A histidine at the start of a target helix was the most distinctive residue of this site, set between an acidic loop and a broad patch of aliphatic and aromatic side chains. The target was a haloacid dehalogenase from the Parcubacteria group, and the binder a 65-residue miniprotein. Nothing here was measured: every structure and outcome is a computed prediction.

Target sequence: MDNIWHNLKTRYRKFEEERRALATLSQEIRRSSKSLIHRILHHQSKEPAREIAVIKKLVDKVLLALRRNPDLYLVRSVAEGMEEYVELIFLECYRQNSNKILKYLPEDLDHEALIGGIADTSGELVRLARAKVDLAEAEKVHQYILELYEHFLDLEVSRNNKLRSKMEEVRRNMLRLEDTIFELKLKLPVK

Starting binder: MSSREIRELVAELREAARNADGRGGTRRAIRIIKKAAEKYDDPFLVFALILLYFFFAYRHRRRRR

Here is the predicted structure of the unmutated complex.
Amino acid sequence: MDNIWHNLKTRYRKFEEERRALATLSQEIRRSSKSLIHRILHHQSKEPAREIAVIKKLVDKVLLALRRNPDLYLVRSVAEGMEEYVELIFLECYRQNSNKILKYLPEDLDHEALIGGIADTSGELVRLARAKVDLAEAEKVHQYILELYEHFLDLEVSRNNKLRSKMEEVRRNMLRLEDTIFELKLKLPVK
Amino acid sequence: MSSREIRELVAELREAARNADGRGGTRRAIRIIKKAAEKYDDPFLVFALILLYFFFAYRHRRRRR
Repeated sequence: MDNIWHNLKTRYRKFEEERRALATLSQEIRRSSKSLIHRILHHQSKEPAREIAVIKKLVDKVLLALRRNPDLYLVRSVAEGMEEYVELIFLECYRQNSNKILKYLPEDLDHEALIGGIADTSGELVRLARAKVDLAEAEKVHQYILELYEHFLDLEVSRNNKLRSKMEEVRRNMLRLEDTIFELKLKLPVK
Repeated sequence: MSSREIRELVAELREAARNADGRGGTRRAIRIIKKAAEKYDDPFLVFALILLYFFFAYRHRRRRR
């Protein structure tokens, strides 16, 4: 009888240690990803791929822990860390104009982590297209994204207040570009 | 990319969205998209394919019961 209670108490403390450790890792993923995104956008990162590889090791640890104990998905910072990491990956793909960095995208992401990171990436791309990127190329990109993103905004995934807020900002900007991008799309024949 | 190749990718993503369930539900979709990404080194294609996948995955939930 006493061994049963000791065993339950030991398992509970071990679970709490795992939860705390996972939250710490996920907060580091978020912090490191956010820092690198900022440095990429301000041209202050020299080897983003090398830093991404380091963050990927932390991501792998978190995903391994989640696979072993799915109850750890309840840790809020896990979703936040994964979303930021997803944004980092796609933003760097765009910056390089290449999918080479996509090898660092985990395959066993939750739908919310993937879509949340994509929403953040879409917002950054819309801002860049309006401000600083080659206008012709940016308009092609935004016609493509705008058309799909509007269909996406009709979905109930926007019930998440944080995701919904991000998408509404991107939607406002994309709506102003939609007609221009659509006109360019119609004028670029496939030859 | 040919019209045929586009239709095949769209069909694969639609099927992945239809069959997505549980944890790691993006696995099949991400594998399809990575395979396309190896053949067509265009990040905007990858981005569009992910958005299209979510359009399929969540389209029916809008219809309600």

In the starting model that histidine, H111, met binder residues T26, Y53 and F54. Binder helix 2 ran along the target loop around E107, while helix 3 covered target F90, L114, I118 and Y144. Below, residues numbered up to 65 are the binder's, and all higher numbers are the target's. A script chose the substitutions, and each mutant was built on and compared with the reference, meaning the best design up to that point.

The first mutant combined R23→E, R27→F, I30→M and F44→Y. Loop residue R23 had rested on target P70 and Y73, R27 and I30 on the E107 loop, and F44 against Y94, V141 and Y144. The predicted effect was strongly negative. No reliable binding mode remained, so the contacts could not show whether the charge changes or the altered hydrophobic side chains were responsible.

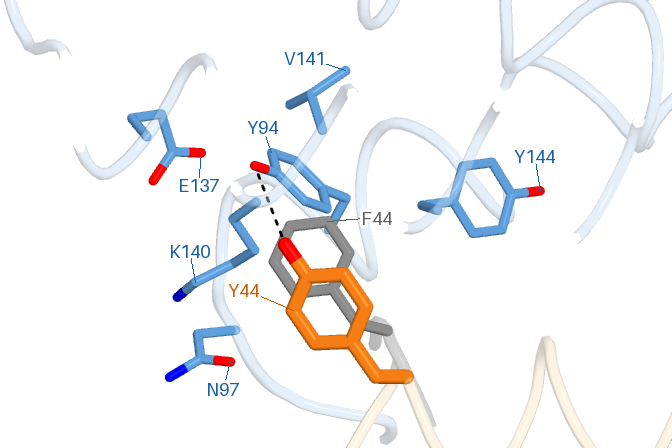
F44→Y beside target Y94, V141 and Y144, with the old side chain gray, the new one orange and target residues blue. Here and below, any dashes link polar atoms that lie close in one sampled model; the discussion ignores those that don't recur across predictions.

R23→Q came next, with R59→L and R62→K in helix 3. Of these arginines only R23, on target P70 and Y73, had made substantial contact; R59 grazed L155 and R62 had no regular partner. The modelled interface deteriorated sharply, and the binder could not be placed with confidence. Both mutants lacking R23 had fared badly, hinting that its contact mattered, although neither isolated it.

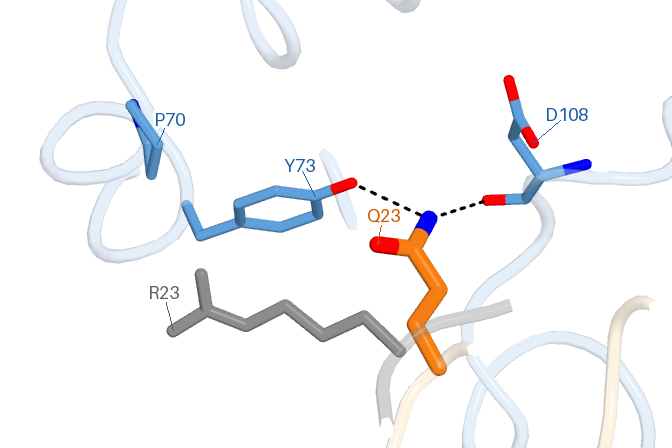
R23→Q near target P70, Y73 and D108.

Another mutant carried T26→K, E38→D, F54→T and F55→A. T26 had hydrogen-bonded to the target backbone at E107 and L109, and F54 had covered H111, L114 and I115. F55 only skimmed H151 and L155, and E38 made no lasting contact. The set was predicted to be highly deleterious and gave no dependable complex. Stripping two large hydrophobic groups from helix 3 was one plausible cause.

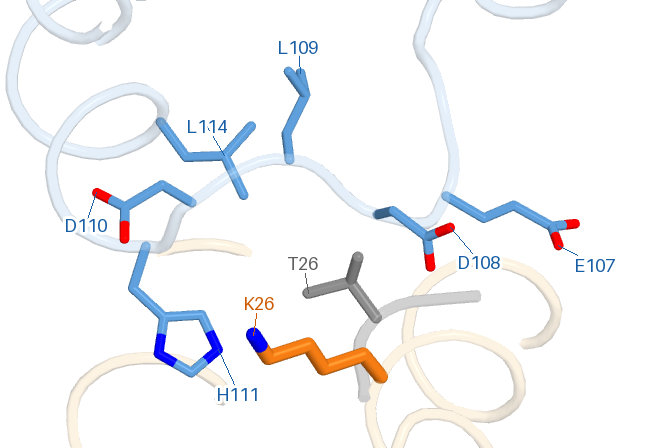
T26→K beside target E107, L109, H111 and L114.

D41→W, F44→Y, A48→P and R59→K were tried together. D41 had hydrogen-bonded to target S98 and N99, F44 and A48 had shared Y144, and R59 had brushed L155. The predicted effect was very negative, with no settled position for the binder. Proline lacks the amide hydrogen a helix needs and may have distorted helix 3, though the accompanying changes could also have contributed.

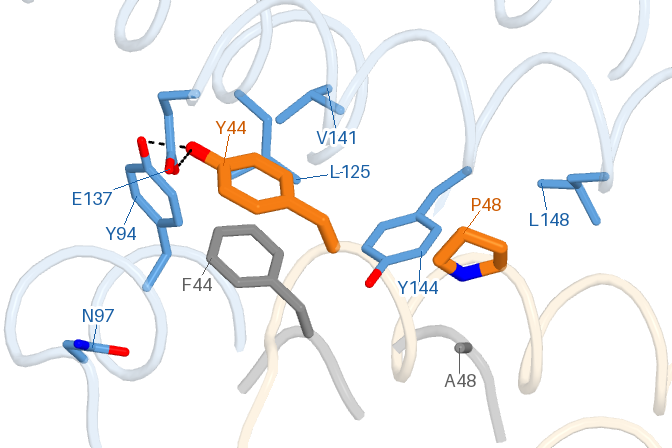
F44→Y and A48→P near target Y94, V141, Y144 and L148.

F47→L alone replaced a helix 3 ring that had reached target I118 and T121. The modelled interface improved, and this mutant became the reference. The leucine lay against Y144 instead, while binder R23 gained a hydrogen bond to the P70 backbone and R62 reached E156. A smaller side chain that was still hydrophobic may have let the helix settle differently on the patch.

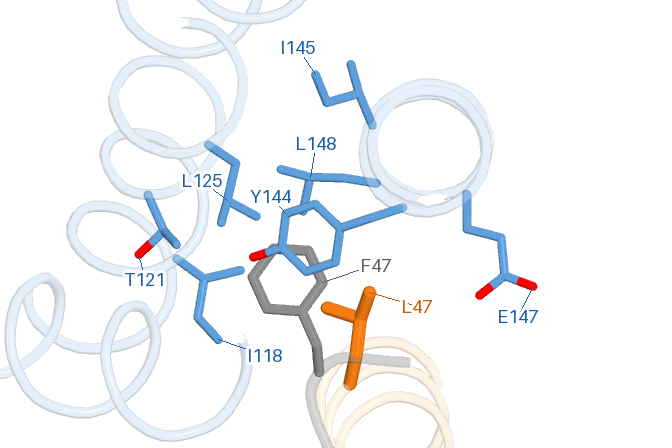
F47→L among target I118, T121 and Y144.

Y53→L changed the helix 3 tyrosine that both leaned on target H111 and hydrogen-bonded to it. This single substitution was predicted to be severely deleterious, leaving no credible docking. Leucine offers neither a flat ring nor a hydroxyl, so hydrophobicity alone was apparently not enough beside the histidine.

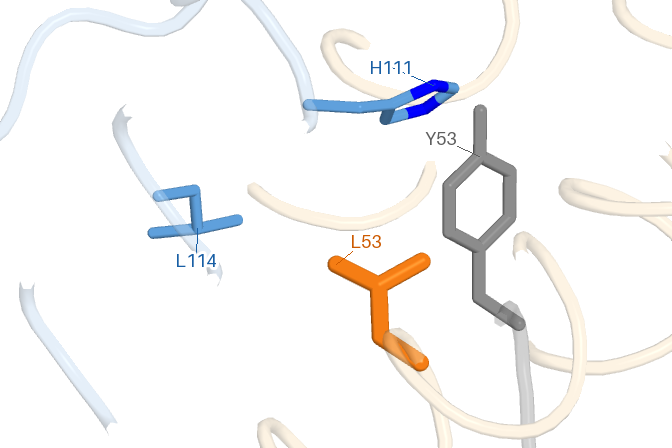
Y53→L next to target H111 and L114.

In helix 2, K34→V replaced a lysine that had lain across target L102 and L105, hydrogen-bonded to the L105 backbone and formed a salt bridge with E107. The modelled interface deteriorated greatly, and the binder's placement became uncertain. Lysine probably suited this spot because its carbon chain could cover the leucines while its amine reached polar partners. Valine is short, uncharged and less favorable in a helix.

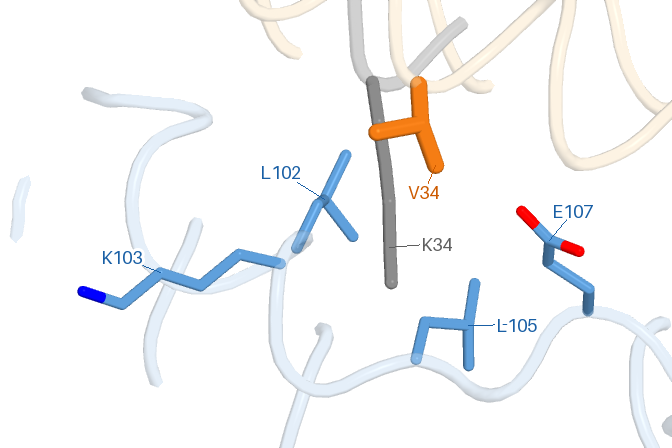
K34→V near target L102, L105 and E107.

F44→Y was then combined with L47→K and R62→M. In the reference, F44 touched target Y94 and Y144, L47 touched Y144, and R62 paired with E156. A large negative effect was predicted, without a trustworthy complex. Placing a charge on the hydrophobic patch at position 47 was a likely cost. F44→Y had now appeared in three poor mutants, but always in company, so its own effect stayed unknown.

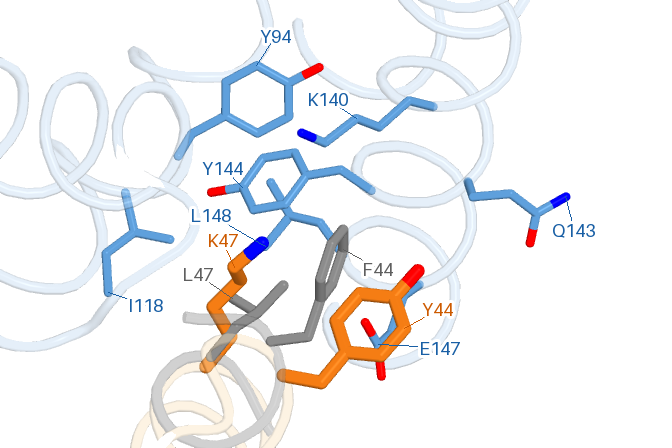
F44→Y and L47→K near target Y94, I118 and Y144.

P43→V, A48→K and F54→V all fell in helix 3. P43 had sat against target C93, N97 and S98, A48 by now had no stable partner, and F54 had contacted H111, L114, I115 and L155. The combination was predicted to be beneficial, and all three were carried forward. V43 added Y94, K48 formed a salt bridge with E147, and V54 kept L114 and I115; nearby, L47 gained F90. The new charge pair or a closer overall fit could explain the gain, but no substitution could be credited separately.

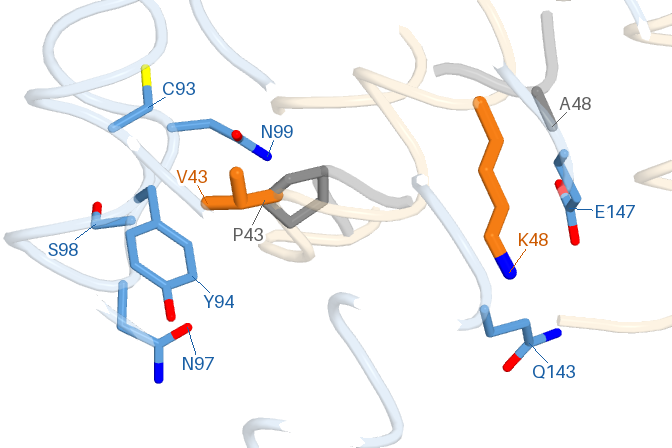
P43→V and A48→K with target C93, Y94, S98 and E147.

The next mutant contained R31→K, D42→E, L51→I and Y53→M. R31 had paired with target E107, the D42 backbone had bonded to N99, L51 had met E147, L148 and H151, and Y53 had engaged H111. The modelled interface deteriorated. M53 made no lasting contact, K31 lost the salt bridge, E42 only grazed N99, and K34 came off the target leucines, although I51 remained well surrounded. Losing the tyrosine probably contributed, given the earlier result with leucine.

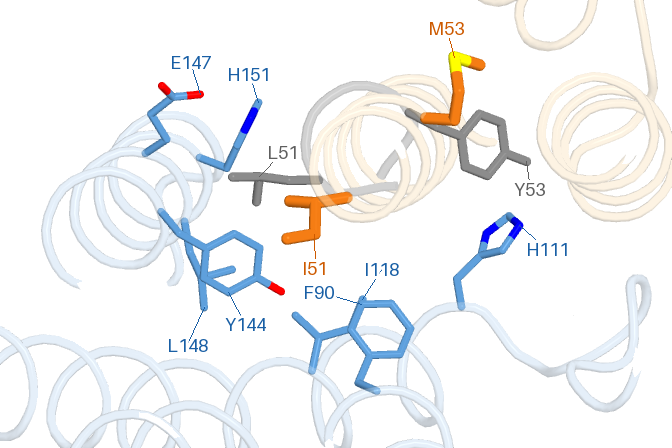
L51→I and Y53→M with target H111, I118, L148 and H151.

G25→P, L47→Y and I50→F followed. G25 had shared a backbone hydrogen bond with target L109, L47 had touched F90 and Y144, and I50 had touched F90, L114 and I118. The predicted effect was neutral, and the reference stood. Y47 kept both partners and bonded to the backbone of F90 and Y94, F50 extended to L102 and L105, and P25 lost contact. The patch seemed able to accommodate larger rings, with any gain perhaps offset in the loop.

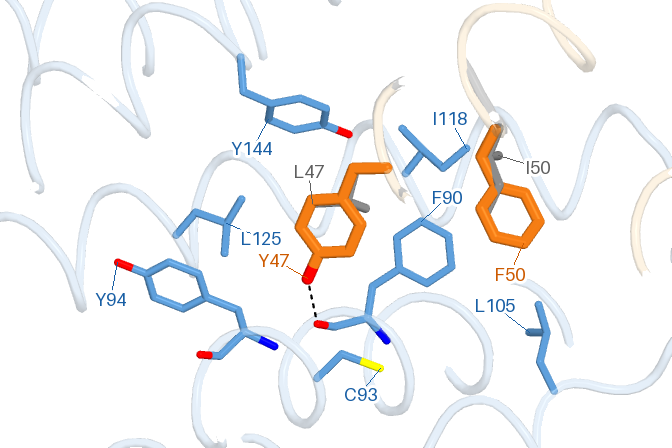
L47→Y and I50→F among target F90, Y94, L105 and Y144.

G22→A added a methyl group to a loop residue that had only brushed target D110 and H111. The modelled interface was essentially unchanged, and the substitution was not kept. A22 had no consistent target contact, suggesting that the position was too peripheral for so small a change to matter.

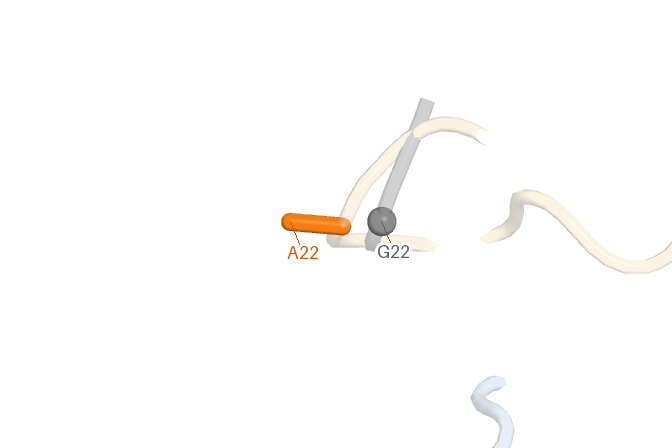
G22→A in the binder loop, with no target residue close enough to draw.

D41→E, K48→Q and L51→I altered residues that had contacted, respectively, target S98 and N99, E147, and the surface around L148. Together they were predicted to be neutral and were not adopted. E41 kept only a faint contact with N99, Q48 hydrogen-bonded to E147, and I51 reached I118 and Y144 as well as L148 and H151. Neither the D41 hydrogen bonds nor a charge at position 48 appeared essential, unless the isoleucine was compensating.

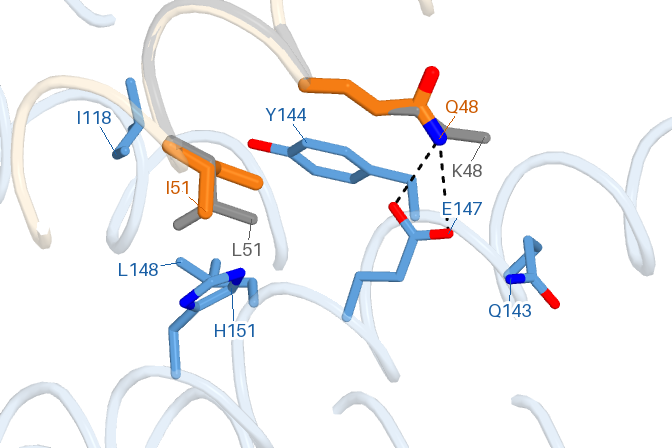
L51→I and K48→Q near target Y144, E147, L148 and H151.

A further mutant joined D42→E, F55→I and R65→H. D42 had bonded through its backbone to target N99, F55 had rested on H151 and L155, and R65 had lain near the similarly charged R159. The predicted effect was negligible, so the reference stayed. E42 and I55 preserved the old contacts, which probably explained the tolerance. Binder Y53 lost its hydrogen bond to H111 here, hinting that its ring mattered more than its hydroxyl, though a new salt bridge from R61 to E112 may have made up the difference.

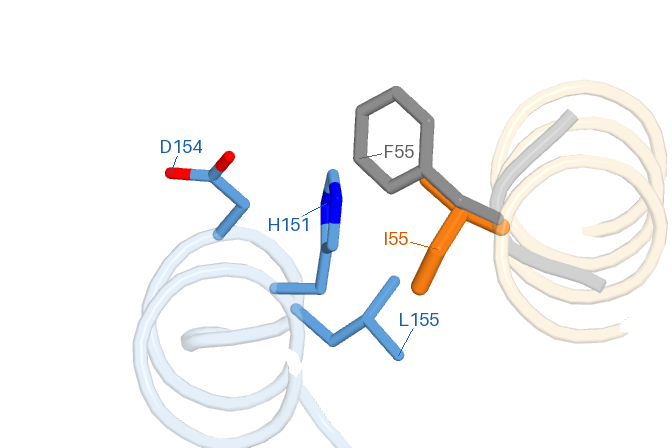
F55→I beside target H151, D154 and L155.

R61→Y, late in helix 3, replaced an arginine that had touched and hydrogen-bonded to target H111. It was predicted to be neutral and was left behind. The tyrosine found no regular partner, so this contact with the histidine seemed dispensable, unlike that of Y53.

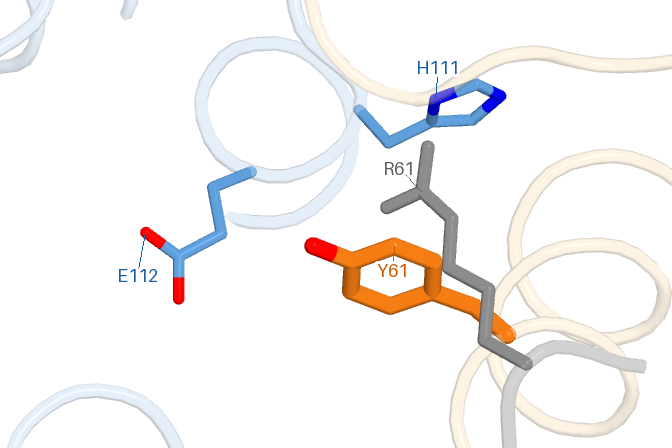
R61→Y near target H111 and E112.

A20→P, T26→R, A37→G and L52→T arrived together. T26 had bonded to the backbone of the target's acidic loop and lain against L109, H111 and L114, and A37 had touched N99. A20 and L52 had only skimmed H111 and H151, respectively. The predicted effect was positive, and all four entered the reference. P20 now rested on H111, while R26 lay along D108 and hydrogen-bonded to H111 and the L109 backbone. The G37 backbone bonded to N99, and T52 stayed marginal. Fuller enclosure of the histidine and a positive charge by the acidic loop were plausible reasons, though neither was tested alone.

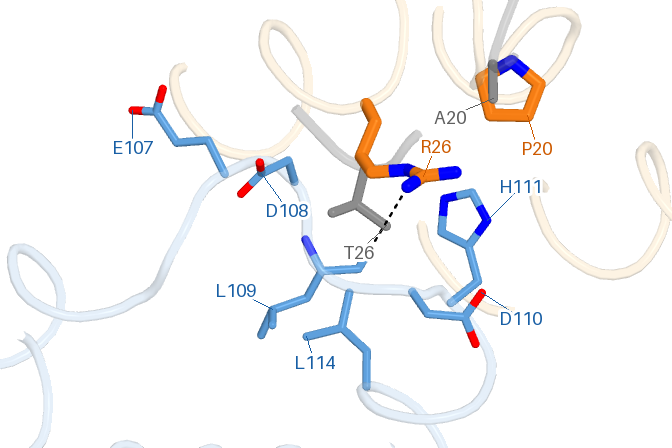
T26→R and A20→P around target D108, L109 and H111.

D41→A, L47→N, I50→Q and R59→L were made on that reference. L47 and I50 had shared target F90 and touched Y144 and I118, respectively; R59 lay on L155, and D41 only brushed the N99 loop. The modelled interface deteriorated drastically, with no convincing binding mode. The amides at 47 and 50 were the likeliest cause, since burying polar groups against hydrophobic side chains costs them their hydrogen bonds to water.

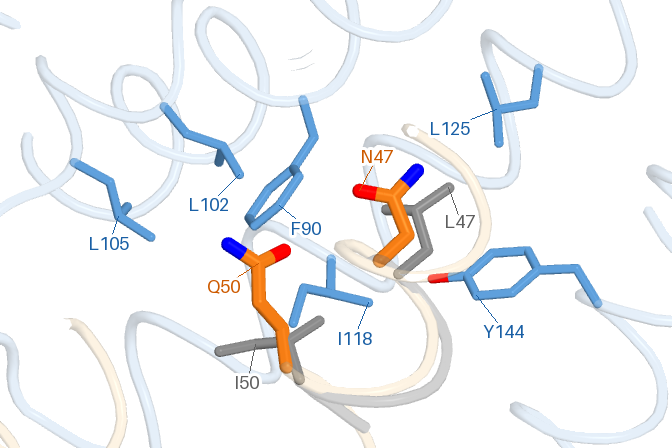
L47→N and I50→Q, laid onto the reference's pose, near target F90, I118 and Y144.

R27→V, V43→F and Y53→D made up another mutant. R27 had touched target E107 and paired with D108, while lying near the positive R67; V43 had met C93, N97 and S98, and Y53 had held H111. The set was predicted to be strongly deleterious. D53 lost the histidine, as did P20, and V27 kept E107 but had no salt bridge. F43 shifted toward F90, Y94 and Y144. Loss of the tyrosine again fitted the result, although the missing charge pair or the bulk at 43 may have added to it.

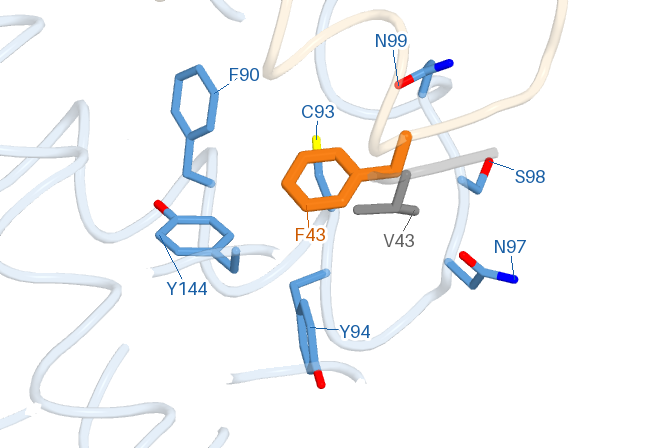
V43→F among target F90, C93, Y94 and Y144.

The best design overall therefore carried A20→P, T26→R, A37→G, P43→V, F47→L, A48→K, L52→T and F54→V. Its interface was modelled with confidence and was greatly improved over the start.

Final binder: MSSREIRELVAELREAARNPDGRGGRRRAIRIIKKAGEKYDDVFLVLKLILTYVFFAYRHRRRRR

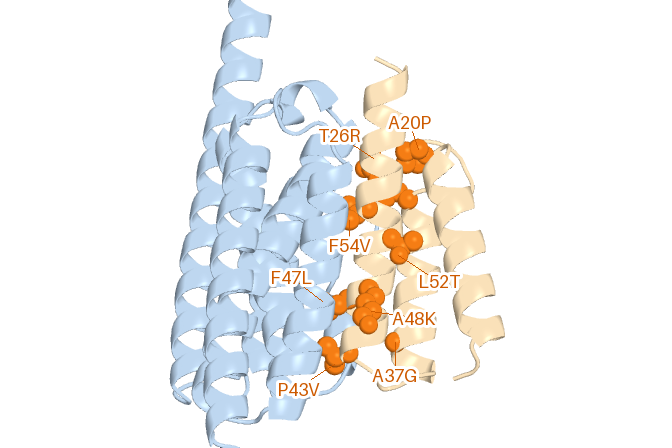
The final complex, with the target pale blue, the binder pale orange and side chains that differ from the start as orange spheres.

The predictions favored a hydrophobic face on helix 3, with V43, F44, V46, L47, I50, L51, V54 and F55 covering the target patch around F90, I115, Y144 and L148. Leucine was preferred to phenylalanine at 47, the only gain traced to a single substitution. Size was otherwise fairly flexible, as Y47, F50, I51 and I55 all appeared in neutral mutants. Mutants with lysine or asparagine at 47, glutamine at 50, threonine at 54, proline at 48 or tyrosine at 44 fared badly, as did those lacking R23, though always alongside other changes.

Around that core, the predictions most clearly favored keeping tyrosine at 53 against target H111 and lysine at 34 across L102, L105 and E107; a smaller aliphatic replacement at either was enough to undo the modelled complex. With less certainty, they favored arginines at 26, 27 and 31 facing the acidic loop, proline at 20 beside the histidine, and a long hydrogen-bond donor at 48 facing target E147.